Student: The target is a cysteine hydrolase from an Anaerolineales bacterium: MGQNKALLVLDTQVNMFDDEFHVYDGDRVLEVIGSLAKKARSSGSEVIYVRNNGGSGEPDEPGTPGWEIHSRIRPQEEDVIFDKSSPDAFEGTELQSYLDTQGVQQLIVVGMQTEMCVAKTCKKAVALGHKVTLVADGHTTFDWEEMTAVDAITQHNAELSKLADIKPATEVEF

The starting nanobody, numbered sequentially, is: QVQLVESGGGLVQAGGSLRLSCAASGSLFWAYTVGWYRQAPGKQRELVAAIYYDGSIEYADSVKGRFTLSRDNAKNTVYLQMNSLKPEDTAVYYCNVEYRRSYWGQGTQVTVSS

Structure prediction before any mutation:
């Protein structure tokens, strides 16, 4: 039962935690992700990391410190990492074929950015036939000119509830 | 660290066309806003056209129906096709990208003669 679920950790990379441009409530979100990763591993469920590859000179350029997955949620040896160059974690990656090979039918989604990779990956996963649970307090984003992070999180939890289960981390089972 | 390189400006007769290009050094997929502003001498910089992160496009009323904003994500380039140009369109045109910061090109002059 636990082996048909996986925790999907999106783009939780060092560059998101820059002193000047830090994601909203980043320390709490890291704690939530870390706790869920431990819970998933304890049940024998997969923990899958997705890491975004930025272009030359970008904060998430491969091989730079900012590109690395944050140390507080460091992958274990048995965990898998997929590198992507699109907001949709399925596009241009082996994620779908990996899920099929491992028999994963349900994705528990955390990470960032709420309105970008999180939203687009959730929608794609549902369109591909996966059951999706979005962890309501396990994703975040930056404040930006037209929308605060709090508003973005609130709106996307509401909108994605039409497609996915929205659960607080405390209610997530593996 | 996004660098923007504009091209395509110049002198054109009223009624003519120009195509502006803005090549970005980084991926435009991640931009919250990508677009063009313009500034005529003695005036405030004003929006011409913008693509937002959700794919919606906004045009200033003064250019609607005459200008078309598009992008080529494979080339990290944004285009502004300007048709039916008027002397009132004379300005320096600036490429703008919002990606955690606001990035601006150096500007390209468009001059429309009567």
């Amino acid at each position: 039962m636990g082996q048909n679920k996986a925790l999907l950790v999106l783009d939780t990379q060092v560059n998101m935690f820059d002193d000047e441009f830090h994601v909203y409530d980043g320390d709490r979100v890291l704690e939530v992700i870390g706790s869920l990763a431990k819970k998933a591993r304890s049940s024998g469920s997969e923990v899958i990391y997705v890491r975004n590859n930025g272009g030359s000179g970008e904060p998430d350029e491969p091989g730079t410190p900012g590109w690395e997955i944050h140390s507080r949620i460091r992958p274990q040896e048995e965990d898998v990492i997929f590198d992507k160059s699109s907001p949709d974690a399925f596009e241009g990656t082996e994620l779908q074929s990996y899920l099929d090979t491992q028999g994963v039918q349900q994705l528990i989604v955390v990470g960032m950015q709420t309105e970008m990779c999180v939203a687009k990956t959730c929608k794609k996963a549902v369109a591909l036939g996966h059951k999706v649970t979005l962890v309501a307090d396990g994703h975040t984003t930056f404040d930006w000119e037209e929308m605060t992070a709090v508003d973005a999180i609130t709106q996307h939890n509401a909108e994605l509830s039409k497609l996915a289960d929205i659960k607080p981390a405390t209610e997530v089972e593996f | 660290q996004v660098q923007l390189v504009e091209s395509g400006g110049g002198l054109v007769q009223a009624g003519g066309s120009l195509r502006l290009s803005c090549a970005a050094s980084g991926s435009l997929f991640w931009a919250y806003t990508v677009g063009w502003y313009r500034q005529a001498p003695g005036k405030q910089r004003e929006l011409v056209a913008a693509i937002y992160y959700d794919g919606s496009i906004e045009y200033a009323d003064s250019v609607k129906g005459r200008f078309t904003l598009s992008r080529d994500n494979a080339k990290n380039t944004v285009y502004l096709q300007m048709n039916s140009l008027k002397p009132e369109d004379t300005a320096v045109y600036y490429c703008n990208v919002e990606y955690r910061r606001s990035y601006w090109g150096q500007g390209t002059q468009v001059t429309v003669s009567s």

All structures and binding effects here come from computed models of the complex, not from measurements.

What does Y32L in the nanobody's CDR1 do?

Tutor: The starting design has no reliable pose, so Y32 has no known partners. The mutation is predicted to diminish binding. The mutant's placement is just as uncertain, leaving no contacts to explain why.

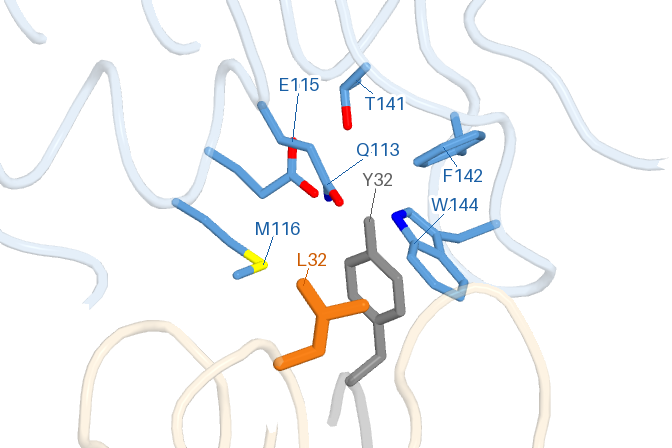
Y32L near target Q113, E115 and W144, with the old side chain gray, the new one orange and target residues blue. Here and below, any dashes link polar atoms that lie close in one sampled model; only those that persist from model to model count as bonds in the text.

Student: What about Y53F in CDR2?

Tutor: Y53's partners are also unknown. Predicted affinity falls, still without a dependable pose, so we keep the starting design.

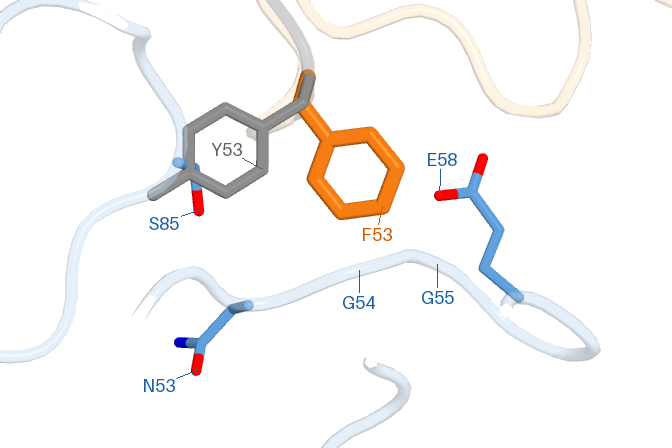
Y53F near target N53, E58 and S85, with the old binder overlaid on the new pose.

Student: And T33R in CDR1?

Tutor: T33 cannot be placed on the target either. The mutation is predicted to be roughly neutral. The complex remains unsettled, and we keep threonine.

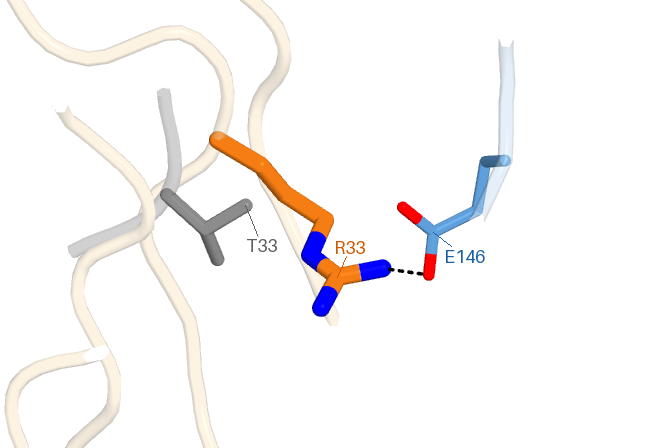
T33R near target E146.

Student: What happens with Y52K in CDR2?

Tutor: Y52 likewise has no trustworthy contacts. This mutant is a better predicted binder and becomes the current lead. A definite pose emerges, with K52 lying against target E146 and forming a salt bridge. Pairing opposite charges probably helps anchor the nanobody.

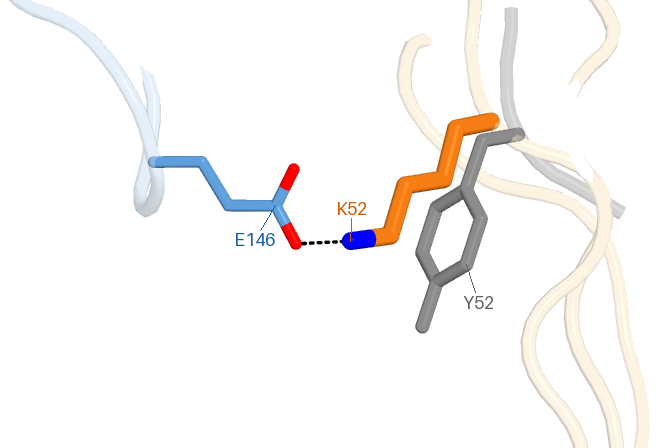
Y52K near target E146.

Student: Suppose we make Y53F on this background.

Tutor: Y53 now rests against target E115 and W144. The mutation is predicted to boost binding and joins the current lead. F53 contacts target E115 and M116, and binder Y99 also reaches M116, though binder W30 leaves target N52, P87 and C117. A ring without a hydroxyl may suit the greasy methionine, but apparently only once K52 has settled the pose.

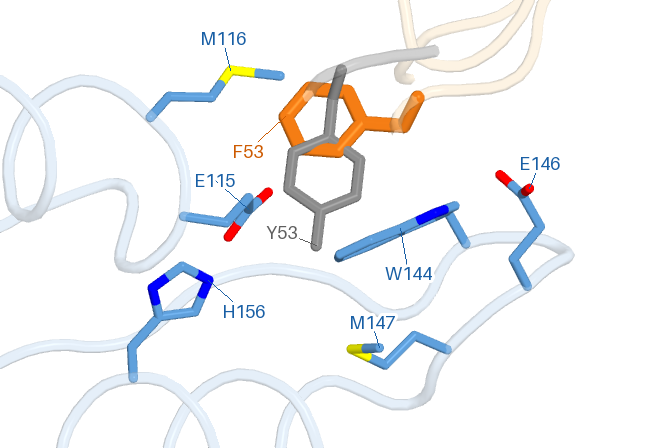
Y53F near target E115, M116 and W144.

Student: What about F53D with Y99P and R100K in CDR3?

Tutor: F53 touches target E115 and M116. Y99 hydrogen-bonds to target Q113 and touches M116, while R100 hydrogen-bonds to target N15 and lies against F21 and F142. Predicted affinity falls sharply, and the pose becomes unreliable. Aspartate could repel E115 and proline could distort the loop, but the effects cannot be separated.

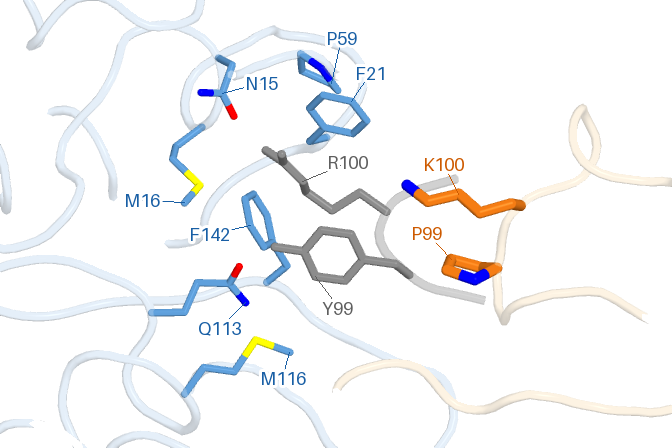
R100K and Y99P near target N15, F21 and Q113, with the mutant overlaid on the earlier pose.

Student: And F29N in CDR1?

Tutor: F29 sits against target S86 and P87. The mutant is a much poorer predicted binder, with no dependable pose. In this version of the loop, the ring may supply packing that a small polar side chain cannot.

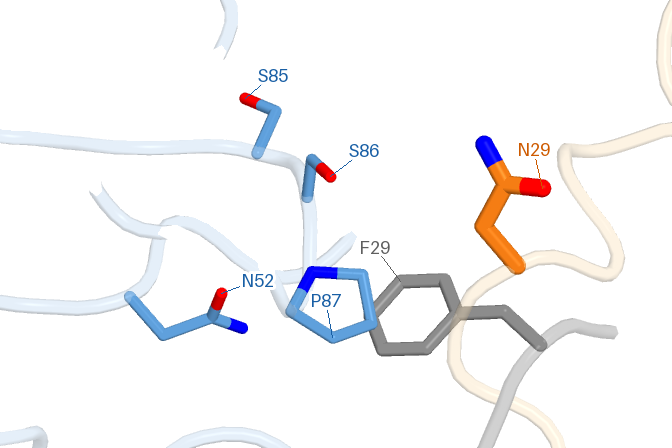
F29N near target S86 and P87.

Student: What does G26F do in the same loop?

Tutor: G26 has no consistent target contact. The mutation is predicted to be deleterious. F26 reaches target E58, and binder W30 regains target N52, P87 and C117, but binder Q1 loses a backbone hydrogen bond to target S56. That loss may outweigh the added packing.

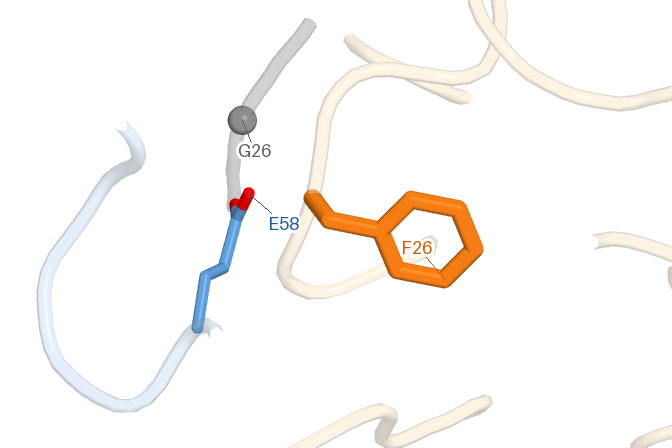
G26F near target E58.

Student: How about L28I, F29S and F53Y together?

Tutor: L28 has no steady partner, F29 touches target S86 and P87, and F53 touches target E115 and M116. The combination is predicted to diminish binding greatly, and no reliable pose remains. Losing the ring at 29 may contribute, though nothing here isolates it.

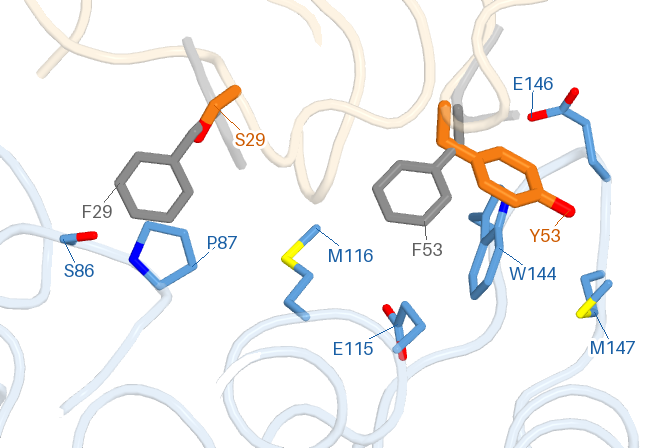
F53Y and F29S near target S86, P87, E115 and M116, with the mutant overlaid on the earlier pose.

Student: And Y32F, Y99F, R100Q and Y103L?

Tutor: All four original residues hydrogen-bond to the target: Y32 to Q113 and E115, Y99 to Q113, R100 to N15, and Y103 to E58. Predicted affinity drops steeply, and the placement becomes uncertain. Removing three hydroxyls and a charge together probably costs too many polar contacts.

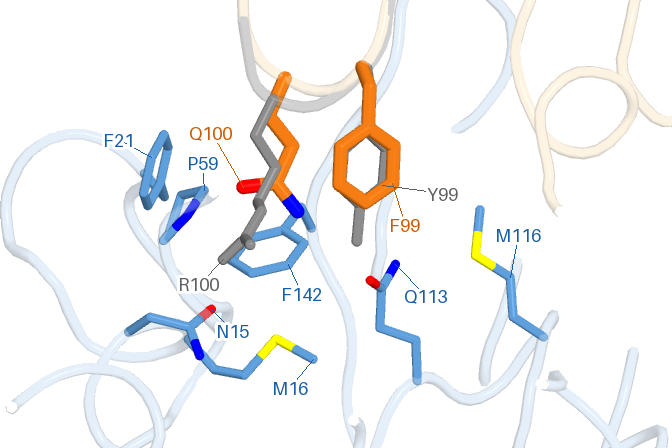
R100Q and Y99F near target N15, F21 and Q113, with the mutant overlaid on the earlier pose.

Student: What about Y32R alone?

Tutor: Besides its hydrogen bonds, Y32 nestles against target M116 and W144. The mutant is a poorer predicted binder. R32 forms a salt bridge with target E115, hydrogen-bonds to Q113 and touches F142 and W144. However, the pose shifts, costing binder K52 its packing on target E146 and binder Q1 its backbone bonds to target S56 and G57. The new charge pair seemingly cannot repay those losses.

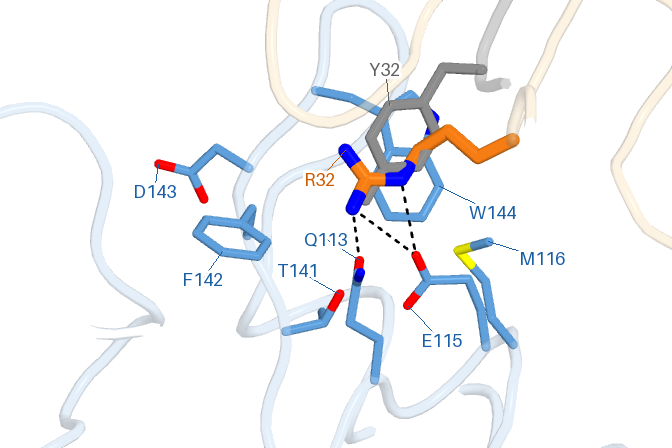
Y32R near target Q113, E115, F142 and W144.

Student: And R100Y?

Tutor: R100 bonds to target N15, including its backbone, and lies against F21 and F142. The mutation is predicted to be strongly deleterious, leaving no trustworthy pose. A rigid, neutral ring probably cannot reproduce arginine's reach and hydrogen bonding.

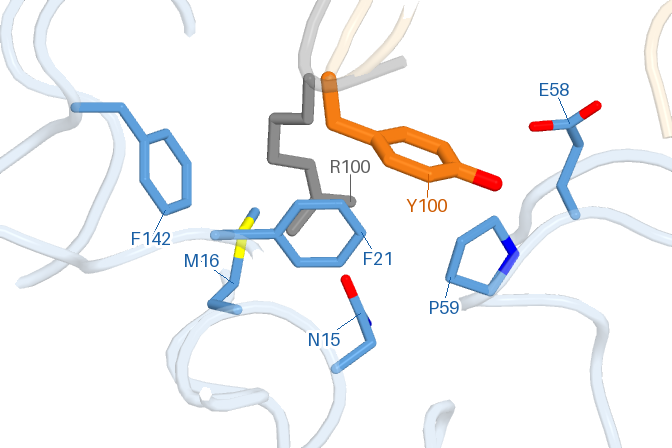
R100Y near target N15, F21 and F142, with the mutant overlaid on the earlier pose.

Student: What happens with F29N, W30Y, Y32H and Y99E?

Tutor: F29 touches target S86 and P87, while W30 only grazes target M116. Y32 bonds to target Q113 and E115, and Y99 to Q113. Predicted affinity rises, making this the current lead.

Y30 hydrogen-bonds to target N52 and the backbone of S85 and S86, and packs against N52, S86 and P87. N29 still touches P87. H32 keeps a bond to target E115, amid M116, F142 and W144. E99 sits near target E58, and the binder's own E58 near target E146, both potentially repulsive pairings. Y30's bonds may explain why N29 is now tolerated, but no single mutation can take the credit.

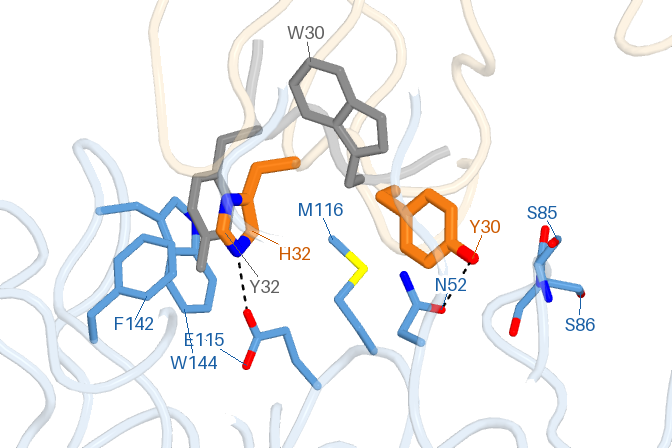
Y32H and W30Y near target N52, S85, S86, E115 and W144.

Student: Next, what about G26F and T33L, with S56T in CDR2?

Tutor: Binder G26 and S56 have no steady contacts, and T33 just brushes target E146. The trio is predicted to be beneficial and enters the current lead. F26 grazes target E58, L33 grazes target E146, and T56 has no regular partner. Binder V2 gains contact with target G57, while binder Q1, V2 and Y103 lose hydrogen bonds to target E58. These contacts do not explain the gain.

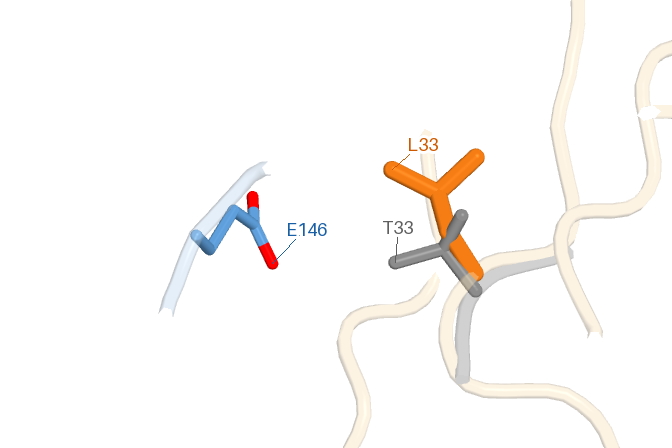
T33L near target E146.

Student: What does Y30T do?

Tutor: Y30 holds target N52 and the S85 to P87 loop through hydrogen bonds and packing. Predicted affinity falls sharply. T30 only skims target N52, P87 and M116, and binder N29 trades its contact with P87 for a bond to the backbone of target S85. Threonine has a hydroxyl too, but is probably too short to place it where tyrosine does.

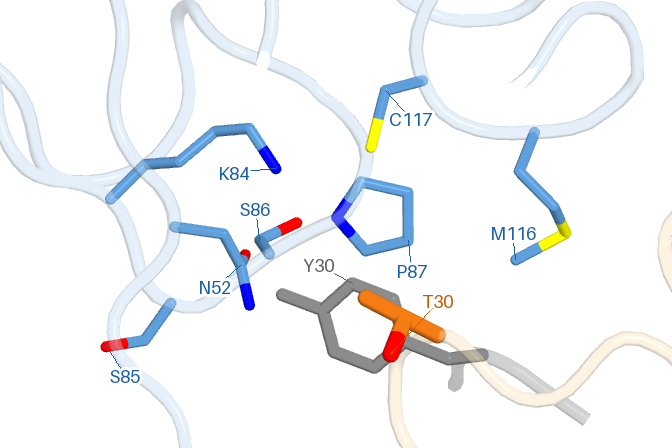
Y30T near target N52, S85, S86 and P87.

Student: And F26Y?

Tutor: F26 makes only glancing contact with target E58. The mutant is a far poorer predicted binder. Y26 packs against that glutamate, and binder F53 gains target P87 and K120. Meanwhile binder V2 loses target G57, and binder R100 loses target M16 and P59. The hydroxyl may nudge the whole interface, although the size of the drop is hard to explain.

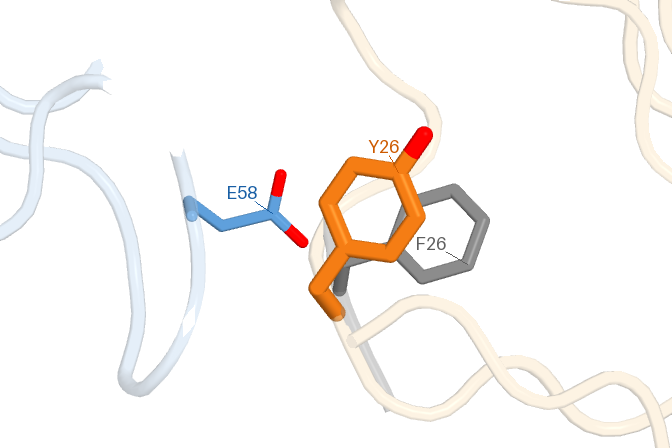
F26Y near target E58.

Student: How does R100V fare?

Tutor: R100 now forms a salt bridge with target D60, hydrogen-bonds to N15, and touches M16, F21, P59, Q113 and F142. The mutation is predicted to diminish binding severely. V100 retains only F21 and F142, and binder R101 loses its salt bridge with target E20. As with tyrosine, a hydrophobic surface seems no substitute for arginine's long, charged side chain.

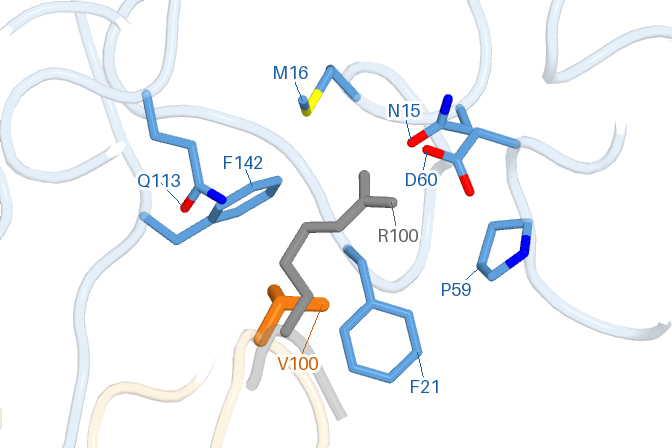
R100V near target N15, F21, D60 and F142.

Student: What about Y30W, H32Y, K52R and E99K?

Tutor: Y30 bonds to target N52, S85 and S86, H32 bonds to target E115, K52 pairs with target E146, and E99 sits near target E58. The set is predicted to be highly deleterious. K99 forms a salt bridge with target E58, R52 keeps the bridge to E146 but not the packing, and Y32 bonds to target Q113 and E115. W30 still packs but makes none of Y30's hydrogen bonds, a plausible cause that this mutant does not isolate.

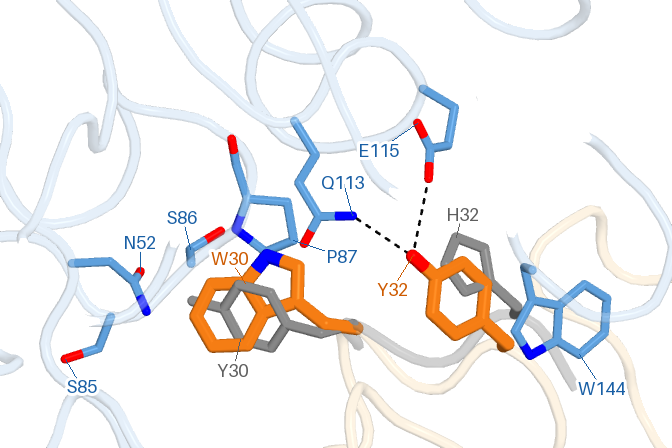
Y30W and H32Y near target N52, S85, S86 and E115.

Student: Which design comes out best, and what does this target want?

Tutor: The best carries G26F, F29N, W30Y, Y32H, T33L, Y52K, Y53F, S56T and Y99E. It is a far better predicted binder than the start, with a confidently modelled interface: QVQLVESGGGLVQAGGSLRLSCAASFSLNYAHLVGWYRQAPGKQRELVAAIKFDGTIEYADSVKGRFTLSRDNAKNTVYLQMNSLKPEDTAVYYCNVEERRSYWGQGTQVTVSS

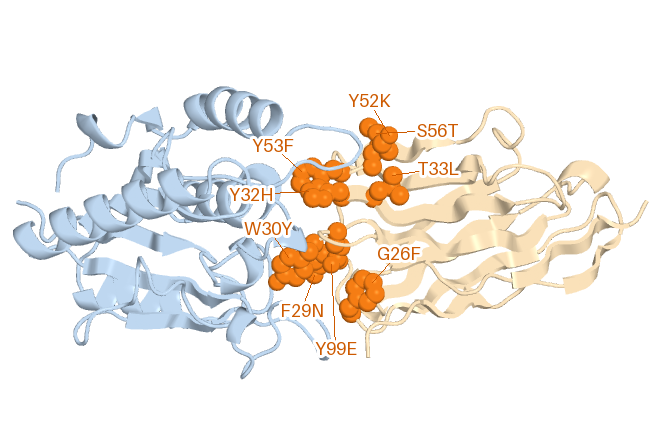
The final complex, with the target pale blue, the binder pale orange and side chains that differ from the start as orange spheres.

Tutor: The predictions favor positive side chains facing the target's acidic residues: binder K52 at E146, R100 at D60 and R101 at E20. Arginine at 100 also bonds to target N15 and packs against F21 and F142. They favor tyrosine at binder position 30, long enough to bond to target N52 and the S85 and S86 backbone. At 32 they favor a hydrogen-bonding ring beside target E115 and W144, and at 53 a phenylalanine against target M116.

They argue against replacing R100, shortening Y30 or adding a hydroxyl to F26. An extra salt bridge is no guarantee, since the mutants carrying R32 and K99 each gain one yet are poorer predicted binders. Background matters as well: Y53F, F29N and G26F each lower predicted affinity in one setting and still belong to the best design.